# A nanobody interface on a bacterial DUF2132 protein

The binder, a nanobody, covered a largely hydrophobic helical face of a bacterial DUF2132 domain-containing protein and reached onto the adjoining loops. All structures and binding effects described here were model predictions, and experiments might show otherwise.

Target sequence: MTAAQPKNPLHGLTLERIVTDLVACFGWAGLGRRIDIRCFNHEPSIASSLKFLRRTPWAREQVEALYLDTLRAAARPGAATDPDTPRSTPNT

Starting nanobody: QVQLQESGGGTVQPGGSLKLSCSAAPESGSSIAIMGWFRQAPGQEREFVAGIFWNSGYTYYADSVKGRFTISRDNAMNAVYLQMNSVKAEDTAVYYCAAILVRKRGGVHVLYKYWGQGTQVTVSS

The two are predicted to dock like this:
């Protein structure tokens, strides 16, 4: 499992921006539930995440896949996008 | 409950331009995470057109519209726009606005997905 970064749909987008957007969307807790790696679940920060992801291609691939899935999922009707949603309103 | 208000649909000639608008009214304590557009032509499945991550402004387009359509946002108005240029007959569809909003509750991000009712775009000569 190797990271294929240069020629993917995320060309021109830095890993820092990807992680920043995902944290803004899900929070660290939500991100860590979706991608269960230590840097998201144990005293997370942008800096520590970038350090780990830059040397860990399989984790980087999951982060990038989640980014694209999240953006494309906004355009699809139906299922809740966050299974850790504590709000128990009309979607039940 | 957030409502998405779409506008700007109509009839346009091939090669012409049209601009779609969509605004959201987030409840207090919510913020927009993502907004985007998708479309559905008769007898076809709904397809993604364009999306924007609200915080960064990163935009992403379906291959079929890349280079012809531009998604943009207005943070103050909570609005997203789709500038459609060089339109083709194949762009005829109902265009839907979509949004994901986030509310923070005790360190937990709660996501809400919303959809507009659609606006018709017809490309005819």
């Amino acid at each position: 499992m190797t990271a294929a970064q240069p020629k993917n749909p995320l060309h021109g987008l830095t890993l820092e921006r990807i992680v920043t957007d995902l944290v803004a969307c899900f929070g660290w807790a939500g991100l860590g539930r979706r991608i269960d790696i230590r840097c998201f679940n144990h005293e997370p920060s942008i800096a520590s995440s970038l350090k780990f992801l830059r040397r860990t291609p399989w984790a980087r691939e999951q982060v990038e896949a989640l980014y694209l899935d999240t953006l494309r999922a906004a355009a699809r009707p139906g299922a809740a996008t966050d299974p850790d949603t504590p709000r128990s309103t009309p979607n039940t | 409950q957030v409502q998405l208000q779409e506008s700007g649909g109509g009839t346009v000639q091939p090669g012409g331009s049209l601009k779609l608008s969509c605004s959201a009214a987030p409840e207090s304590g919510s913020s927009i995470a993502i907004m985007g557009w998708f479309r559905q032509a008769p007898g076809q499945e709904r397809e993604f057109v364009a999306g924007i991550f609200w915080n960064s402004g990163y935009t992403y387009y379906a291959d079929s519209v890349k280079g012809r359509f531009t998604i943009s946002r207005d943070n103050a108005m909570n609005a997203v726009y789709l500038q459609m240029n060089s339109v083709k007959a194949e762009d005829t569809a109902v265009y839907y606005c979509a949004a994901i909003l986030v509310r923070k509750r005790g360190g937990v991000h709660v996501l809400y997905k919303y959809w507009g009712q659609g606006t018709q775009v017809t490309v005819s000569s």

Residues were numbered sequentially along each chain, without an antibody numbering scheme. In the starting design, CDR2 lay against target P9, L13, R17, D21, Y67 and L71. CDR3 spanned target A24 to G27, the helix end around A74 and the loop beyond it, with CDR1 and the framework adding contacts nearby. Every substitution was made in the binder, on the best design so far, and was judged against that design.

## CDR3 and the neighbouring loops

H109T sharply diminished predicted affinity. In CDR3, H109 had rested against target C25, F26 and G27 and hydrogen-bonded to the backbone of A24. The variant could not be placed reliably. The shorter threonine probably could not replace a ring that offers both a flat surface and polar nitrogens.

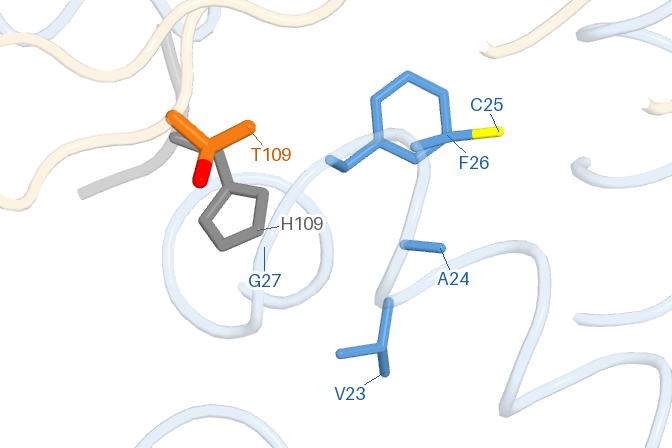
H109T near target A24, C25, F26 and G27, with the old side chain in gray, the new one in orange and target residues in blue. Only one of the repeated predictions is pictured each time, with dashes for its possible hydrogen bonds; the text counts only contacts that most of the models share.

L111P/K113R, both in CDR3, made the predicted interaction neither stronger nor weaker, and was not retained. Proline kept the leucine's contact with target F26 but lost C25 and D82. Arginine, like lysine, donated hydrogen bonds to the target backbone, now at A74 and R76 rather than A73 and R76. The binder shifted, and contacts gained elsewhere may have offset those lost.

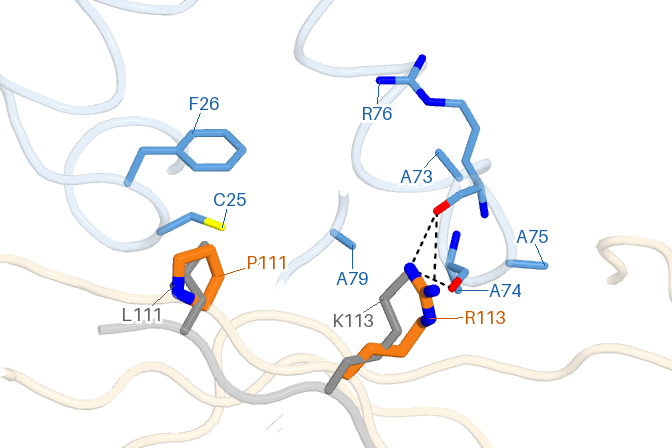
L111P/K113R near target C25, F26, A74 and R76, with the old binder laid onto the new pose.

L111F reduced predicted binding. Leucine had touched target C25, F26 and D82, whereas the phenylalanine variant had no dependable placement. Since proline had been tolerated alongside K113R, the larger ring may have been too bulky here.

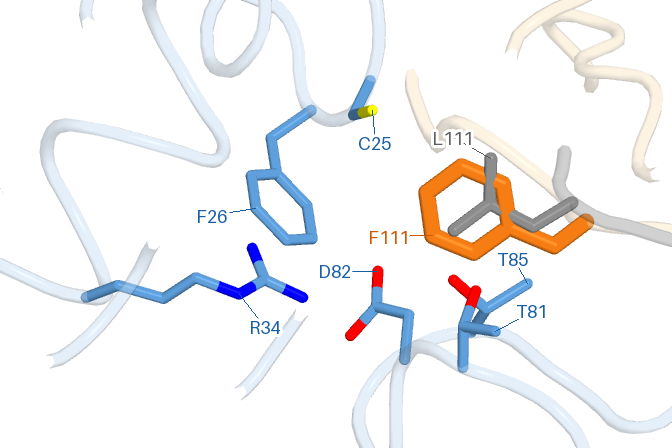
L111F near target C25, F26 and D82.

A33E/F53I/N55K gave a large loss in predicted affinity. In CDR2, F53 had lain across target D21, Y67, T70 and L71, while N55 and the CDR1 residue A33 only grazed the surface. The variant's position was uncertain. Either new charge, or the shorter, branched side chain at 53, could have been responsible.

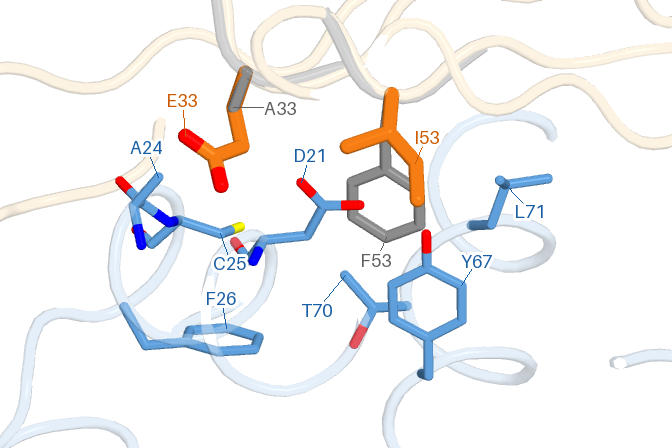
A33E and F53I near target D21, C25, Y67 and L71, with the variant laid onto the earlier design's pose.

Y112F brought no real change in predicted binding and was set aside. This CDR3 tyrosine had made no steady contact, so its hydroxyl apparently mattered little. Phenylalanine reached target P86, while binder L111 lost touch with target D82.

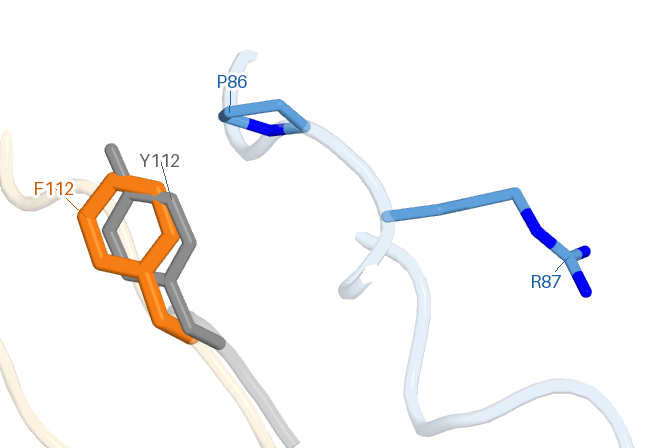
Y112F beside target P86 and R87.

## The helical face and its rim

I34Y/V108F lowered predicted affinity. I34 in CDR1 had touched target T70, and V108 in CDR3 had only brushed D84. With an aromatic ring at both positions, no reliable complex emerged, and the effects of the two could not be separated.

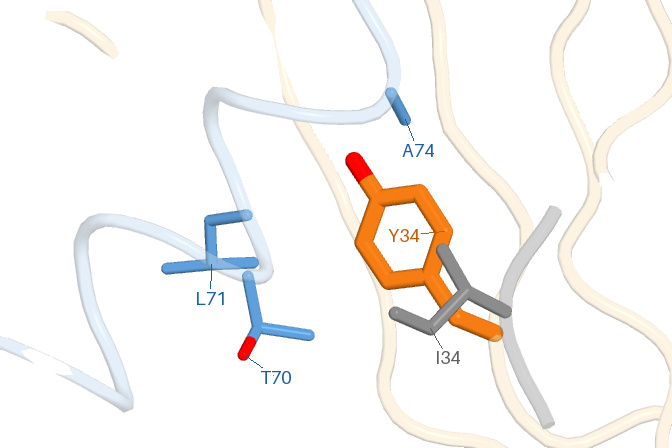
I34Y near target T70, L71 and A74.

Y60H/I100F strengthened the predicted interaction and became the best design so far. In CDR2, histidine gave up the tyrosine's contact with target P9, kept L68 and L71, and added a hydrogen bond to R72. In CDR3, phenylalanine extended the isoleucine's contact with target A74 to T70 and A73. Either the new polar bond or the broader coverage of the helix could have accounted for the gain.

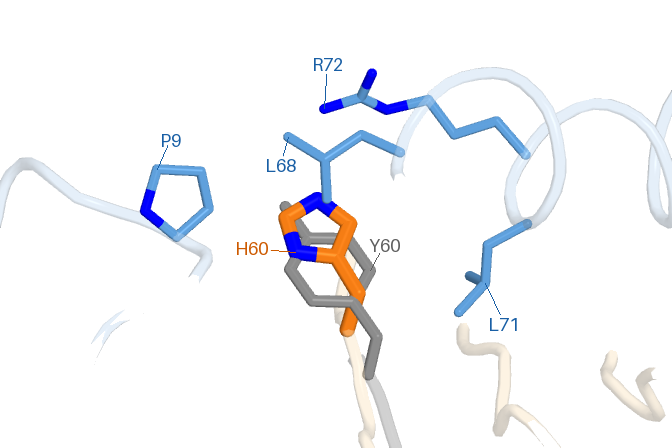
Y60H among target P9, L68, L71 and R72.

G51D/F53Y/S56F, all in CDR2, greatly reduced predicted binding and left the pose undetermined. G51 had sat close to target L71, F53 had covered the helical face, and S56 had hydrogen-bonded to target D21 and Y67. A charge beside leucine, an added hydroxyl at 53 and a large ring replacing a hydrogen-bonding serine were all plausible penalties.

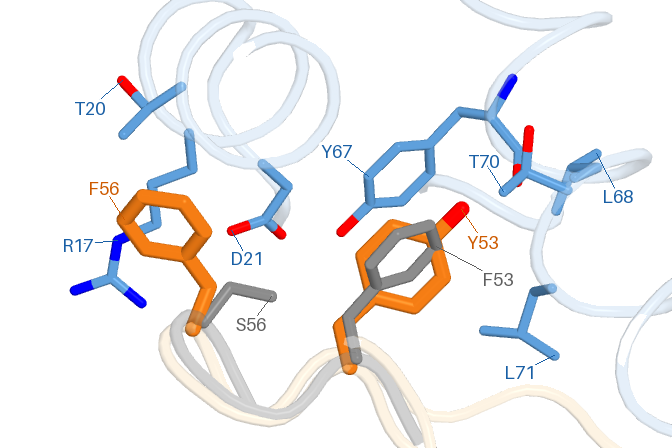
F53Y and S56F near target R17, D21, Y67 and L71, with the variant laid onto the earlier design's pose.

I34Y/F53M/F100I produced a gain in predicted affinity and was carried forward, which returned position 100 to isoleucine. Y34 and I100 each kept only target A74 of their predecessors' contacts, while M53 kept D21, Y67 and L71 but lost T70. The binder shifted: F38 reached target R76, S56 gained a backbone hydrogen bond to target D21 while losing its bond to Y67, and K113 bonded to the backbone of target A74. Because the substituted residues themselves touched less, the benefit may have come from this reseating, perhaps eased by the flexible methionine.

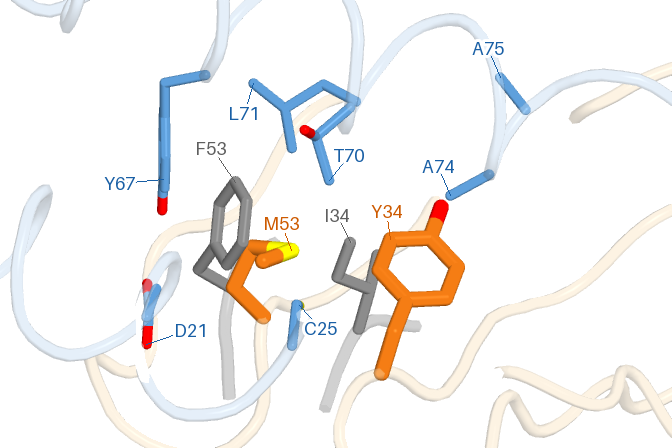
I34Y and F53M near target D21, Y67, L71 and A74.

V108F/K113L was a much worse binder in the prediction, with no trustworthy pose. V108 had been marginal, near target R33, but K113 had hydrogen-bonded to the backbone of target A74 and R76. Exposed carbonyls at a helix end suit a positive donor such as lysine or arginine, and leucine cannot supply those bonds. V108F had also appeared in an earlier loss, however, and may have contributed.

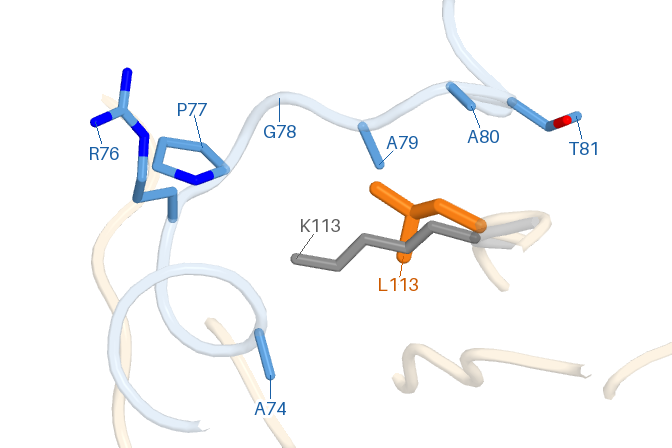
K113L near target A74, R76 and P77, with the variant laid onto the earlier design's pose.

Y34L/N55D/V102I steeply diminished predicted affinity. L34 touched target T70 instead of A74, and I102 in CDR3 firmed up a faint contact with target C25. Aspartate at 55 placed a negative charge close to target D21, which the neutral asparagine had only skimmed. Repulsion was a likely contributor, although the binder also shifted and lost the backbone bond from S56 to target D21.

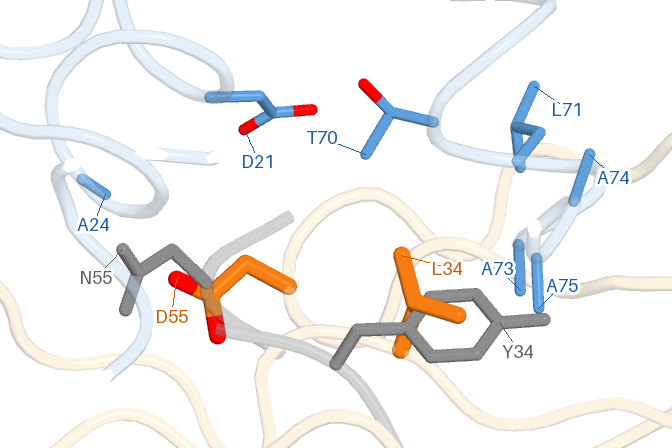
Y34L and N55D near target D21, A24, T70 and A74.

## CDR2 and the surface around target D21 and Y67

Y58R/Y114R made the predicted interaction far weaker, and the binding arrangement was unresolved. Y58 in CDR2 had nestled against target L13, Y67 and L71 and hydrogen-bonded to the backbone of P9, whereas Y114 in CDR3 had scarcely met target P83. Putting a charge into the hydrophobic site at 58 seemed the likelier cause.

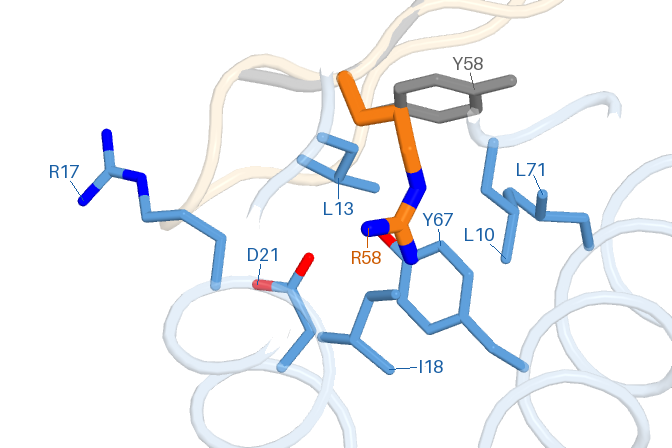
Y58R near target L10, L13, Y67 and L71, with the variant laid onto the earlier design's pose.

S56E alone greatly reduced predicted binding. Serine had lain against target R17, bonded through backbone atoms to R17 and D21, and made a further hydrogen bond to D21. The variant had no credible pose. Glutamate was probably too long for this close approach and would also have faced the negative charge of target D21.

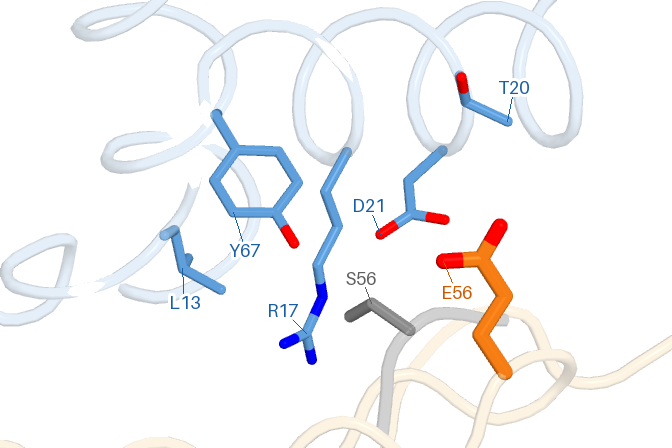
S56E near target R17, T20, D21 and Y67.

N55H/Y58F/H60W left predicted affinity about the same and was not adopted. H55 made firmer contact with target A24, and W60 added target A74 to the existing contact with L71. F58 lost the hydrogen bond to target P9 but kept L13, Y67 and L71 and gained L10. The ring at 58 thus appeared more important than its hydroxyl, though the other substitutions could have compensated.

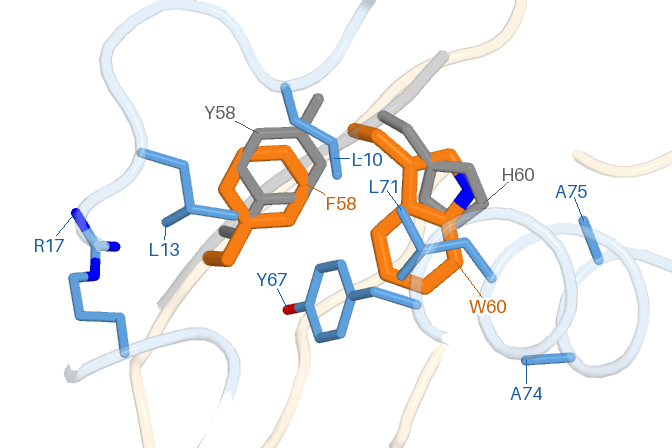
Y58F and H60W near target L10, L13, Y67, L71 and A74.

N55R/S56L was predicted to bind much worse and could not be positioned with confidence. It enlarged the lightly engaged residue near target D21 and A24 and removed the serine hydroxyl beside D21. Crowding was a reasonable explanation, but neither substitution was isolated.

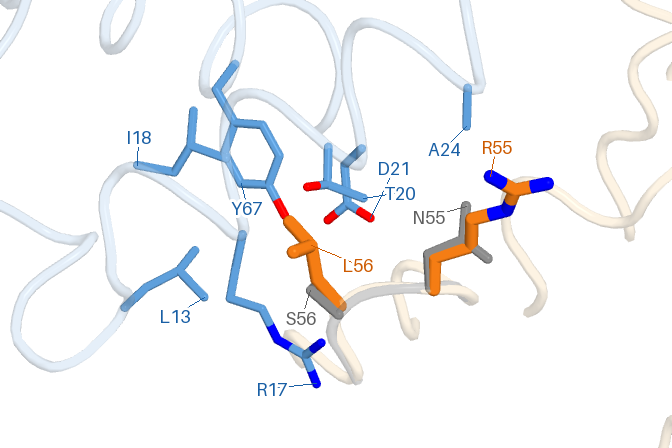
N55R and S56L near target R17, D21 and A24, with the variant laid onto the earlier design's pose.

S56N/Y114E markedly lowered predicted affinity, again without a settled pose. Asparagine can form hydrogen bonds, so polarity alone may not have replaced the compact fit of serine against target R17 and D21. The charge added at 114, previously a slight contact with target P83, could also have played a part.

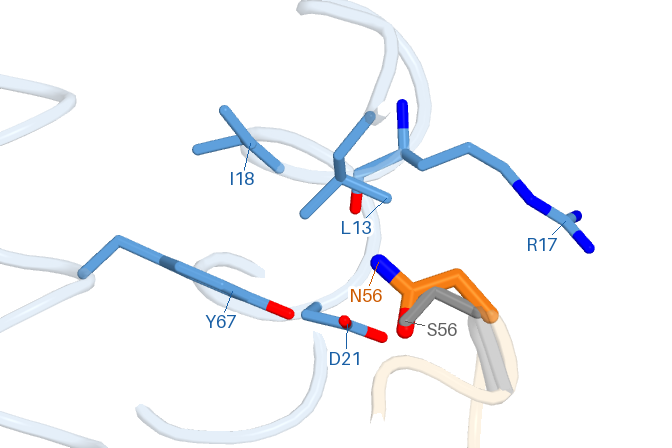
S56N near target R17, D21 and Y67, with the variant laid onto the earlier design's pose.

Y34M/Y58N/H109Y made the predicted interaction much weaker, with no reliable placement. It disturbed Y34 at target A74, Y58 at target L13, Y67 and L71, and H109 at target C25 to G27. The small, polar asparagine seemed ill suited to the site at 58, but the loss could not be assigned to one position.

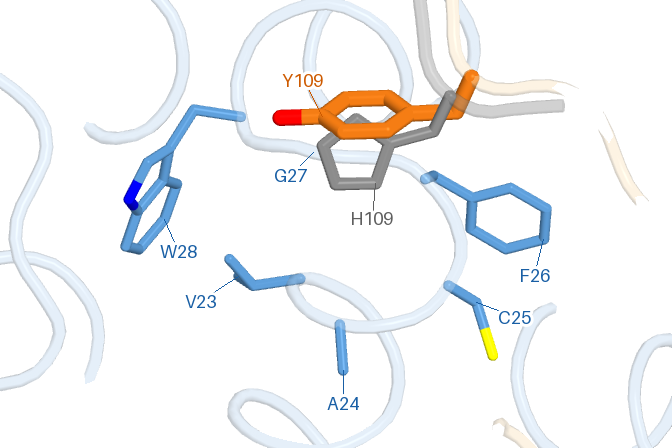
H109Y near target A24, C25, F26 and G27, with the variant laid onto the earlier design's pose.

Y58M/H60V cut predicted binding heavily and yielded no dependable complex. Both original rings had touched target L71, and Y58 had also reached P9, L13 and Y67. Methionine and valine are hydrophobic, which suggested that this patch needed the breadth of a ring as well.

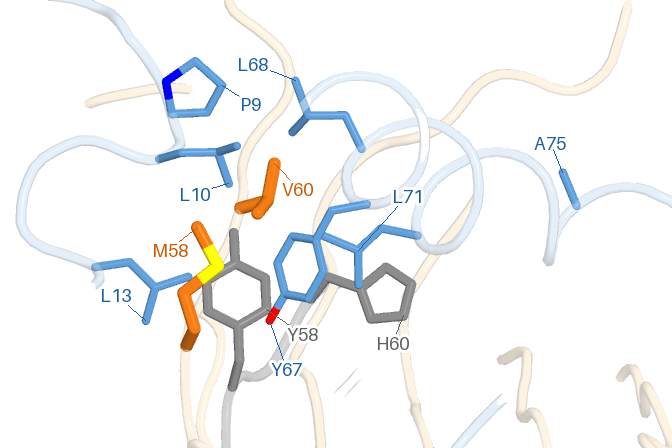
Y58M and H60V near target P9, L13, Y67 and L71.

N55A gave a gain in predicted affinity and was retained. Like asparagine, alanine only skimmed target D21 and A24, and it also came near T20. Elsewhere, binder Y112 gained contact with target D84. These contacts did not clearly explain the result, although alanine favours a helix-facing contact without an amide that must shed water, and may simply have fitted more easily.

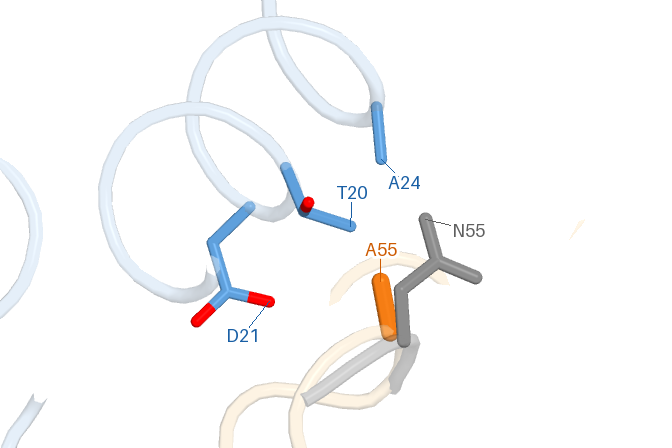
N55A near target T20, D21 and A24.

## The interface as a whole

The best design overall carried I34Y/F53M/N55A/Y60H. It was predicted to bind far better than the starting nanobody, and its interface was modelled with confidence.

Final sequence: QVQLQESGGGTVQPGGSLKLSCSAAPESGSSIAYMGWFRQAPGQEREFVAGIMWASGYTHYADSVKGRFTISRDNAMNAVYLQMNSVKAEDTAVYYCAAILVRKRGGVHVLYKYWGQGTQVTVSS

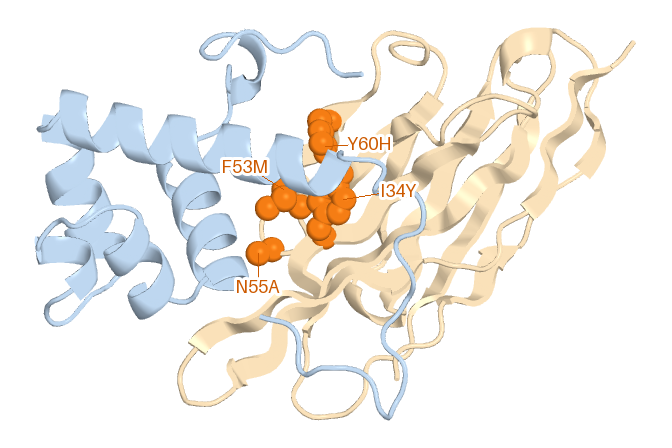
The final complex, with the target in pale blue, the binder in pale orange and side chains that differ from the start as orange spheres.

The predictions favoured a CDR2 fitted closely to the surface around target D21, Y67 and L71: methionine at 53, a small serine at 56 to hydrogen-bond with target R17 and D21, and an aromatic ring at 58. Alanine was preferred at 55, and histidine served at 60. Binder Y34 and I100 covered target A74, with the framework supporting the contact at target A75 to P77. In CDR3, the predictions favoured histidine at 109 against target C25 to G27, a side chain no bulkier than leucine at 111, and a positive hydrogen-bond donor at 113 for the backbone at the helix end.

The clearest things to avoid, each tested alone, were glutamate at 56, threonine at 109 and phenylalanine at 111. Combined substitutions also argued, less conclusively, against other enlargements at 56, a charge at 55, a non-aromatic residue at 58, phenylalanine at 108 and leucine at 113.